Biochemist: This site is rich in methionine and other nonpolar side chains, with few charges to steer a partner. How does a binder get a specific grip on such a greasy, pliable surface? The target is an SCP2 domain-containing protein from Alphaproteobacteria, and the binder is a 93-residue minibinder.

The target sequence is: MVDDILEELRNRSGDLRSLNASVRFLLGQEGEVIRVDGRASPISITREDGDSDCTIRISPENLQKLINGKLNPMLAFTMGKLKVEGSMGVAMKLAQLLDD

The starting binder is: SYVDYDELFALVRRVAKKHGINLIIYDRGIFRLFSSDGSMTERTDKDEAYAFARENRAAIFVLGGSTLPLDDGVLYFQRHSAEKLLRQIKKLE

In silico complex, binder last:
């Protein structure tokens, strides 16, 4: 599951070129992480944890739906399917870059 | 494609009530505050709308070419098309 999500997010890396920030997705209760470092060139998308401007707490299933355009990020936030810690501005930019 | 805003807003009211969620649609100076009880109110005052957003975890969907300044504790999506919003809301219907 997480490795499939990682590959799907890497396939979207072109959409993320202007992020210029770092975001960590904290996946479920088991501490699994995907970290996007938009300051790296090329953009770094890995399972290695690290400090980030923004942490998004979300289930693997819901993250996959976001990446695939099946769940709107703002609706996910409103419905409590994700939580944002740290920079709201970074979270909003990421959501806009992933908007299909 | 033409989006009937009356139809869109009626659908948003039903979905907000069905799922117990709150959200805001901003378009050309008008904030439409959709509550989890299925009601909708209109506001032109940004401070009132942002207070609703913070109190209720309501994301703001900014339609068309309208923009809003960033504010801490408020999450919103700029430049969302009405057609895209309709498609996303229909998935929750």
């Amino acid at each position: 599951m997480v490795d499939d999500i990682l590959e799907e997010l890497r396939n979207r890396s072109g959409d993320l070129r202007s992020l210029n920030a770092s975001v960590r997705f904290l996946l479920g209760q088991e501490g699994e992480v995907i970290r996007v470092d938009g300051r790296a060139s090329p953009i770094s998308i890995t399972r290695e944890d690290g400090d980030s401007d923004c942490t998004i707490r979300i289930s693997p299933e819901n993250l996959q739906k976001l990446i695939n355009g099946k769940l709107n990020p703002m609706l996910a936030f409103t419905m409590g399917k994700l939580k944002v810690e740290g920079s709201m501005g970074v979270a909003m930019k990421l959501a806009q870059l992933l908007d299909d | 494609s033409y989006v009937d805003y009356d139809e869109l807003f009626a659908l948003v009211r039903r979905v907000a009530k069905k799922h117990g969620i709150n959200l805001i649609i901003y378009d050309r100076g008008i904030f439409r505050l959709f509550s989890s009880d299925g009601s909708m109110t209109e506001r032109t005052d940004k401070d009132e709308a942002y207070a609703f957003a913070r109190e209720n975890r309501a994301a703001i969907f900014v339609l068309g070419g309208s923009t809003l300044p960033l504010d801490d504790g408020v999450l919103y999506f700029q430049r969302h098309s009405a057609e895209k919003l309709l498609r996303q809301i229909k998935k929750l219907e």

Structural biologist: The structures and outcomes here all come from computation, and none is measured. Each variant is compared with the reference, meaning the best design so far.

Biochemist: Take R57→Y/A59→I, in a binder loop. R57 hydrogen-bonds to the backbone of target F77 and L82 and lies against F77. A59 touches target M74, and both binder residues bond to target T78 through their backbones.

Structural biologist: The pair is predicted to be damaging, and no reliable pose emerges. Tyrosine probably cannot reproduce arginine's hydrogen bonds, and isoleucine may crowd the loop, but their effects cannot be separated.

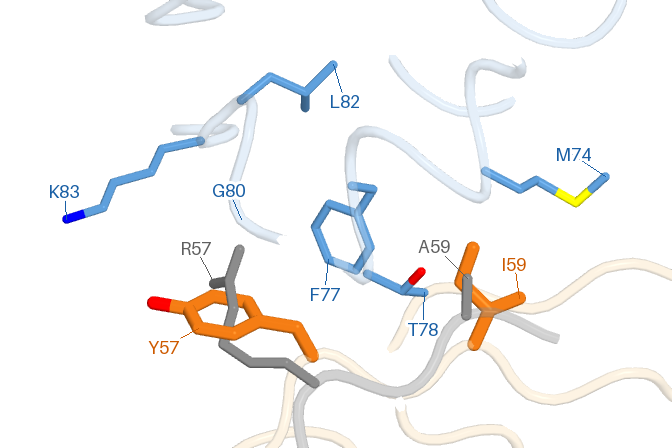
R57→Y/A59→I near target M74, F77, T78 and L82, with old side chains gray, new ones orange and target residues blue. The close-ups each come from a single predicted structure, whose polar contacts are dashed; only those that persist from model to model count as bonds in the text.

Biochemist: What about A58→L? This loop alanine only grazes target T78.

Structural biologist: Predicted affinity falls, and the binder's placement becomes uncertain. A larger side chain may disturb the loop that presents its neighbors R57 and A59.

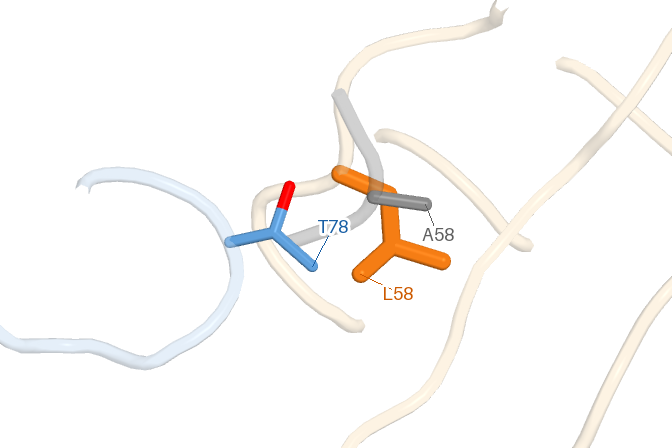
A58→L beside target T78.

Biochemist: And L70→Y, where the loop leucine rests on target M92?

Structural biologist: It is predicted to be tolerated, with no real gain, so the reference stays. Tyrosine keeps M92 and adds target G89, but that extra contact apparently counts for little.

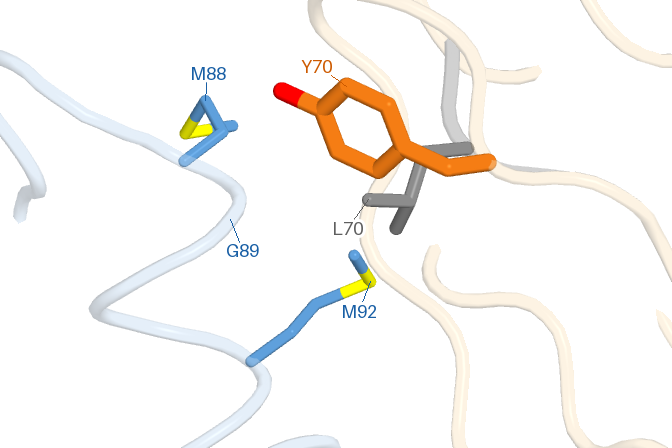
L70→Y with target M88, G89 and M92.

Biochemist: Binder F61, on strand 4, lies against target M74 and L75. How does F61→H fare?

Structural biologist: It underperforms in silico, without a dependable pose. Histidine is smaller and more polar, and likely a poor partner for those two hydrophobic side chains.

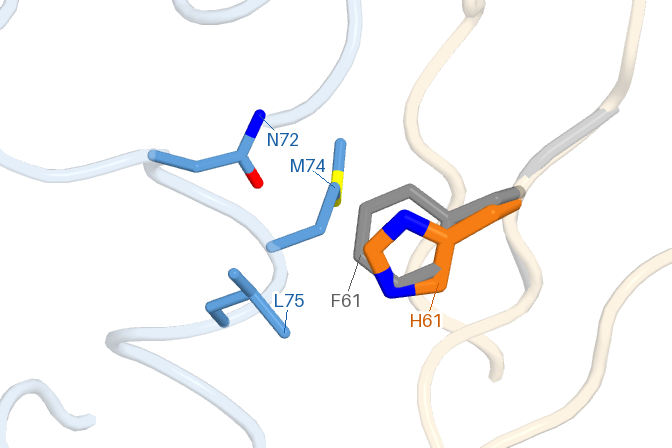
F61→H laid onto the earlier design's pose, with target N72, M74 and L75.

Biochemist: Q78→H alters a strand 5 residue that just brushes target Q96.

Structural biologist: Predicted affinity is essentially unchanged, and the change is not kept. Histidine brushes Q96 too, while binder L75 picks up target M88. One marginal polar contact seems to replace another.

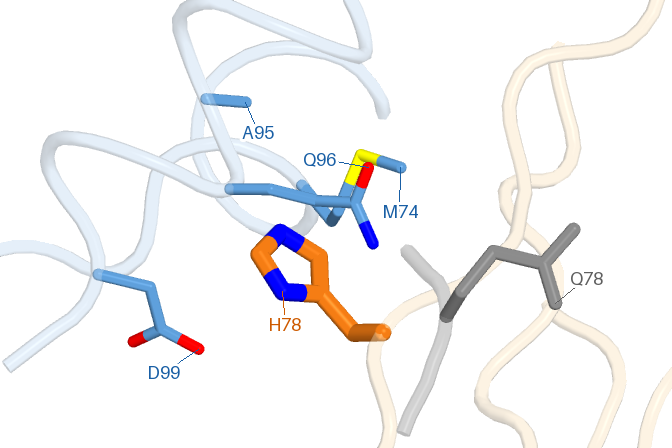
Q78→H near target M74, A95, Q96 and D99.

Biochemist: What does Y76→W do? The loop tyrosine touches target M92.

Structural biologist: The modelled interaction gets much stronger, and this becomes the reference. Tryptophan nestles among target P73, M74, F77, L82, V84, M88, A91, M92 and A95. Its broad indole ring appears to fill a hydrophobic pocket that tyrosine leaves largely unused.

The neighbors adjust as well. Binder L75 loses its packing against target F77 and M92, and binder F77 trades target M74 for M92. Binder Q78 now meets target M74 and hydrogen-bonds to the backbone of M92.

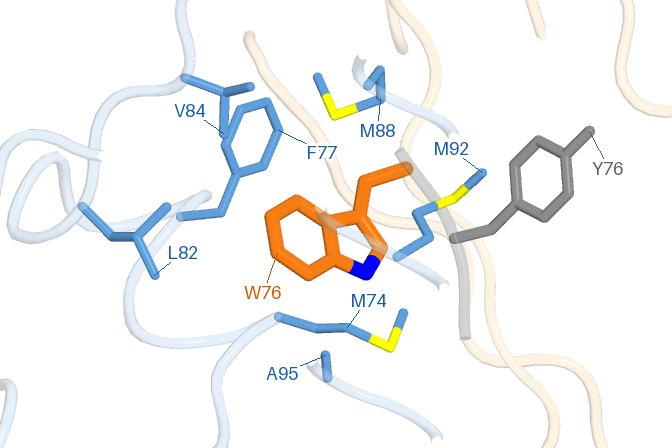
Y76→W among target M74, F77, L82, V84, M88, M92 and A95.

Biochemist: With binder W76 in that methionine-lined pocket, what follows from W76→M?

Structural biologist: Predicted affinity falls sharply, and the complex has no well-defined arrangement. Hydrophobicity alone seems insufficient, since a thin, flexible chain lacks the indole's wide, rigid face.

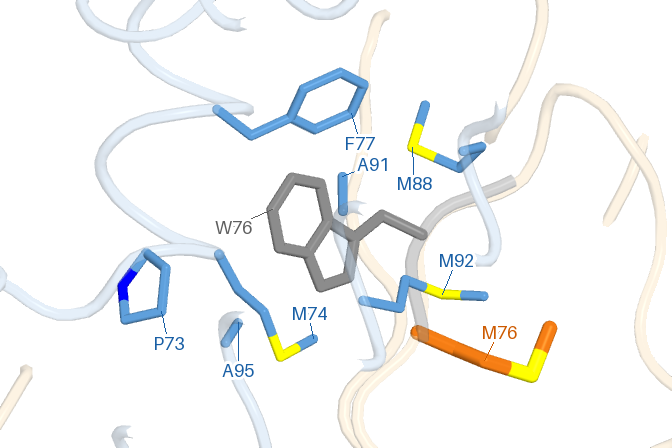
W76→M laid onto the earlier design's pose, with target M74, F77, M88 and M92.

Biochemist: Consider R57→G/W76→Y, replacing both the arginine that bonds to the target backbone and the pocket tryptophan.

Structural biologist: Together they are predicted to be severely damaging, with no trustworthy pose. Glycine has no side chain to donate hydrogen bonds, and tyrosine undoes the earlier change. Both plausibly contribute, in unknown shares.

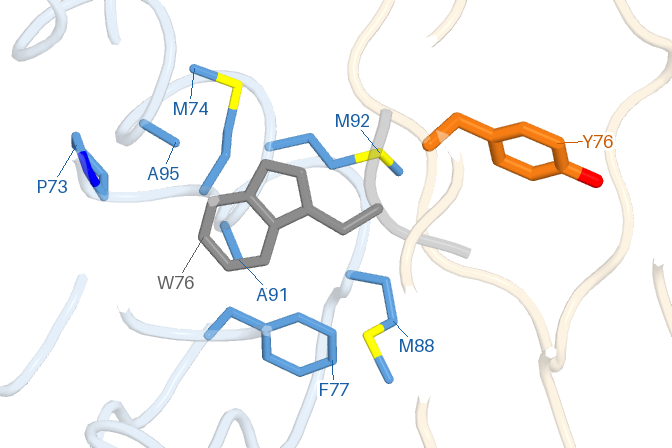
The W76→Y change of this pair, with target M74, F77, M88 and M92.

Biochemist: Binder I21 sits in a loop against target T78 and M79. What happens with I21→R?

Structural biologist: The modelled interaction gets far weaker. The new arginine keeps both contacts and even bonds to the backbone of M79, but binder R57 loses its hold on target F77 and T78. The added bond may come at the expense of a more valuable network.

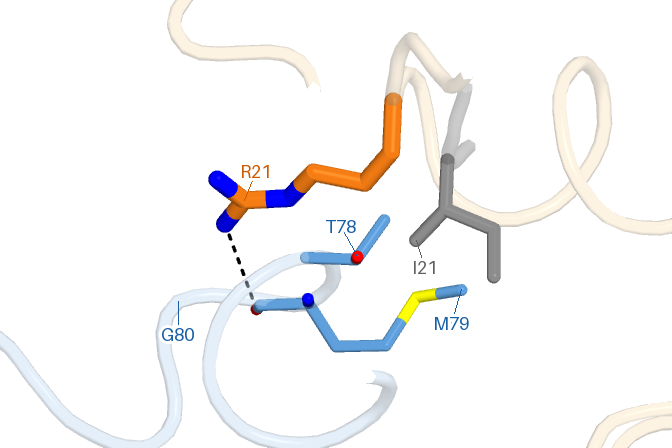
I21→R beside target T78, M79 and G80.

Biochemist: In the reference, binder H80 on strand 5 hydrogen-bonds to target N72 and touches M74. How about H80→F?

Structural biologist: That variant underperforms in silico. Phenylalanine contacts both residues but cannot make the hydrogen bond, which suggests that the polar link matters.

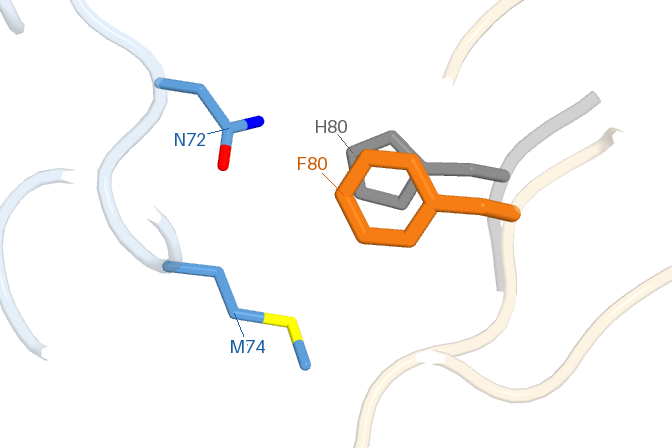
H80→F with target N72 and M74.

Biochemist: And H80→K, starting from the same contacts with target N72 and M74?

Structural biologist: Predicted affinity falls here too. Lysine finds no lasting partner. Binder F61 gains target N72 and binder L75 gains target M74 and F77, but binder W76 loses target P73, M74 and F77. Histidine's compact, hydrogen-bonding ring may help keep the interface seated.

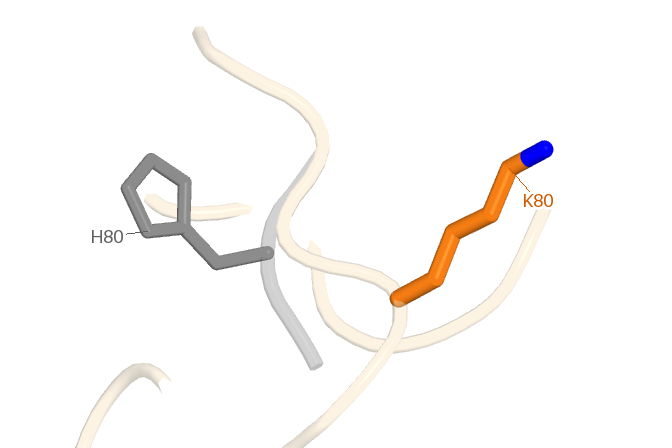
H80→K, with the old binder laid onto the new pose and no target residue near enough to draw.

Biochemist: N22→S/L75→V involves two binder loop residues. N22 hardly reaches target T78, and L75 only skims target M88 and M92.

Structural biologist: This pair is predicted to be advantageous, and both changes enter the reference. The backbone of S22 hydrogen-bonds to target T78, while V75 stays as peripheral as the leucine. Binder Q78 loses its bond to the backbone of target M92. The new bond to T78 could explain the gain, but neither change is seen alone.

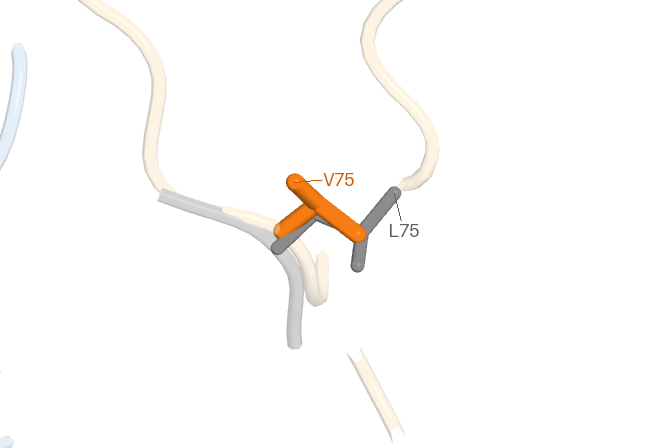
The L75→V change of this pair, with no target residue close enough to show.

Biochemist: On this background, what does W76→Y do by itself? The tryptophan still spans the pocket from target P73 to A95.

Structural biologist: It underperforms badly in silico. Tyrosine retains target M74, F77, V84 and M88 but gives up P73, L82, A91, M92 and A95. The smaller ring probably underfills the pocket, and its hydroxyl may be costly to bury.

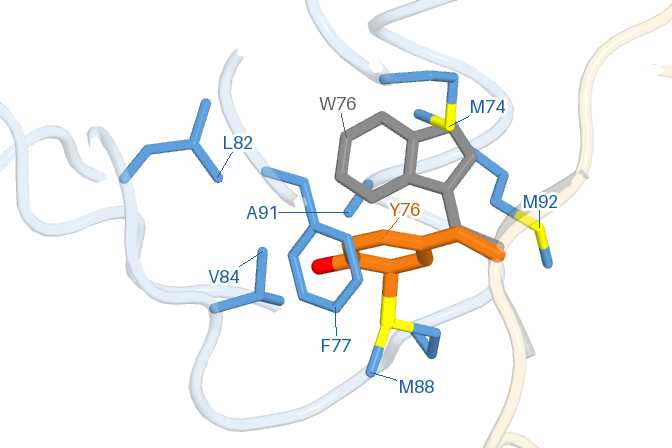
W76→Y among target M74, F77, L82, V84, M88, A91 and M92.

Biochemist: What of R57→W/Q78→H? Binder R57 holds the backbone of target F77 and L82, and binder Q78 leans on target M74.

Structural biologist: Predicted affinity falls steeply, and the binder cannot be placed with confidence. Losing arginine's hydrogen bonds is the likelier cause, since Q78→H alone is neutral in the starting design. But Q78 has different contacts now, so it could share the blame.

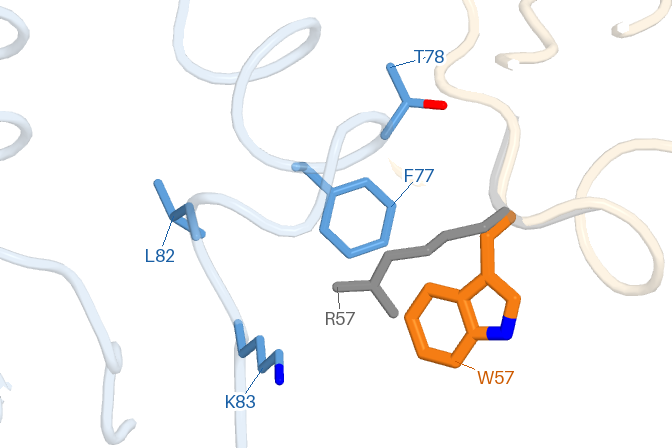
R57→W laid onto the earlier design's pose, with target F77, T78, L82 and K83.

Biochemist: Then F61→T/W76→V. Binder F61 covers target M74 and L75, and binder W76 occupies the pocket.

Structural biologist: The modelled interaction gets much weaker, leaving no convincing pose. Two short, branched side chains presumably cannot cover the nonpolar surface that the rings do. That fits the single changes at both positions, without apportioning the loss.

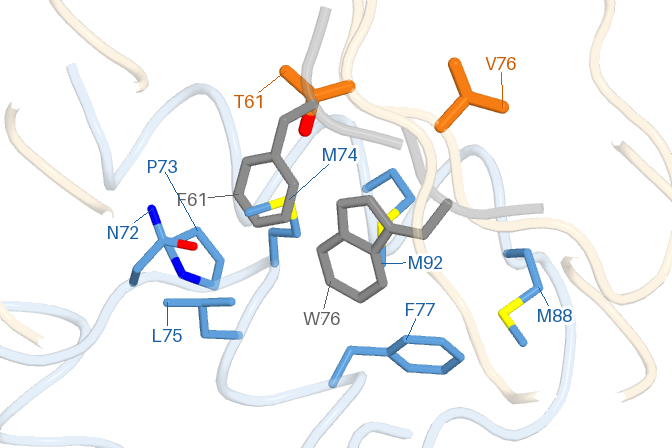
F61→T/W76→V with target M74, L75, F77, M88 and M92.

Biochemist: How does I60→W/Q78→Y compare? Binder I60, on strand 4, scarcely meets target M74, while Q78 sits against it.

Structural biologist: It is predicted to be highly damaging. W60 does settle against M74, but Y78 makes only glancing contact with target N72, M74 and D99, and binder H80 loses its bond to N72. The combined bulk may shift the strands out of position.

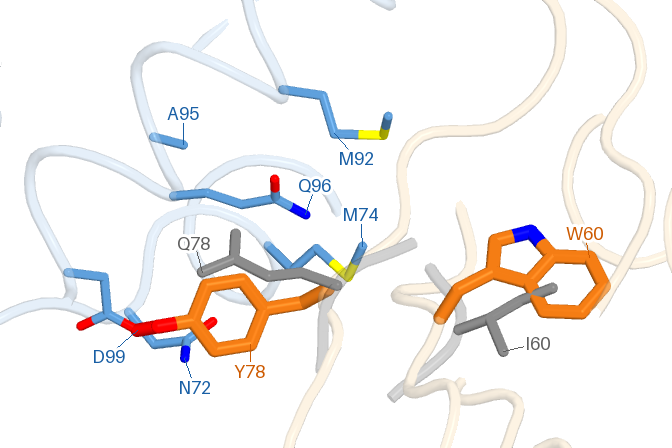
I60→W/Q78→Y near target N72, M74, Q96 and D99.

Biochemist: Suppose the pocket tryptophan becomes phenylalanine, W76→F.

Structural biologist: Predicted affinity falls, though less than with tyrosine. The ring keeps target M74, F77, M88, A91 and M92 but misses P73, L82, V84 and A95, while binder Q78 gains target Q96. A wholly nonpolar ring seems to suit the pocket better than a phenol, yet is still too small.

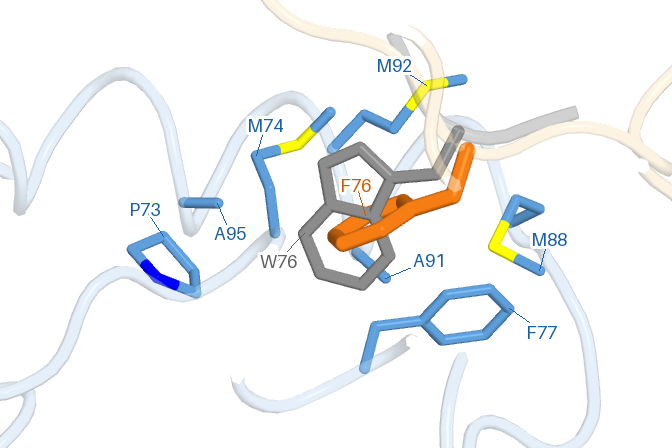
W76→F among target P73, M74, F77, M88, A91, M92 and A95.

Biochemist: And A59→F, where the loop alanine touches target M74?

Structural biologist: The variant underperforms by a wide margin in silico, and its binding geometry is unresolved. There is probably little room here, which would also fit the earlier pair containing A59→I.

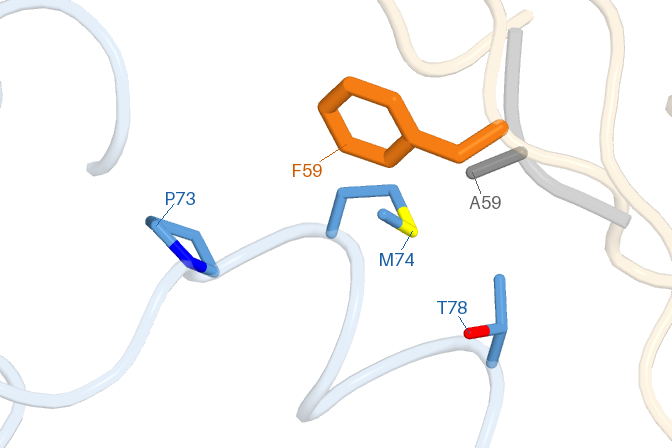
A59→F beside target P73, M74 and T78.

Biochemist: Which design comes out best overall?

Structural biologist: The one carrying N22→S/L75→V/Y76→W. It far outperforms the start in silico, and its interface is predicted with confidence.

Its sequence is: SYVDYDELFALVRRVAKKHGISLIIYDRGIFRLFSSDGSMTERTDKDEAYAFARENRAAIFVLGGSTLPLDDGVVWFQRHSAEKLLRQIKKLE

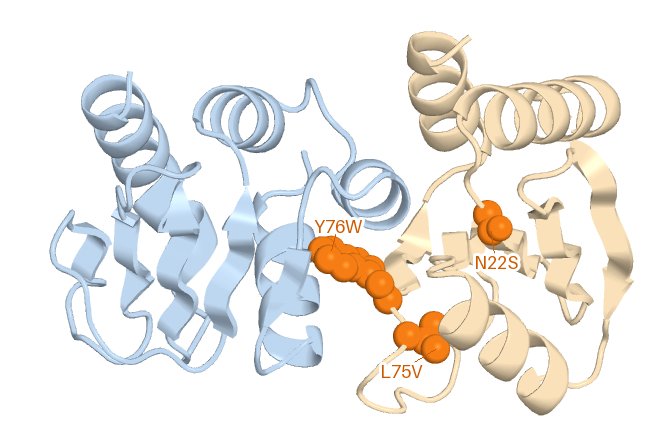
The whole final complex, with the target pale blue, the binder pale orange and side chains that differ from the start as orange spheres.

Biochemist: So what does this target want from a binder?

Structural biologist: Above all, the predictions favor tryptophan at binder position 76, filling the pocket around target M74, F77, M88 and M92. They also favor a nonpolar ring at binder 61 over target M74 and L75, and a hydrophobic side chain at binder 21 against target T78 and M79.

Hydrogen bonds appear to position that packing: binder R57 to the backbone of target F77 and L82, binder H80 to target N72, and the backbone of binder S22 to target T78. Binder K84 also forms a salt bridge with target D99, and binder H19, I89 and L92 cover the patch at target L75 and M79, though no variant tests these.

The predictions argue against enlarging the alanines at binder 58 and 59, shrinking the side chain at 76, making 61 polar, or adding a contact at the cost of the hydrogen bonds from R57 or H80.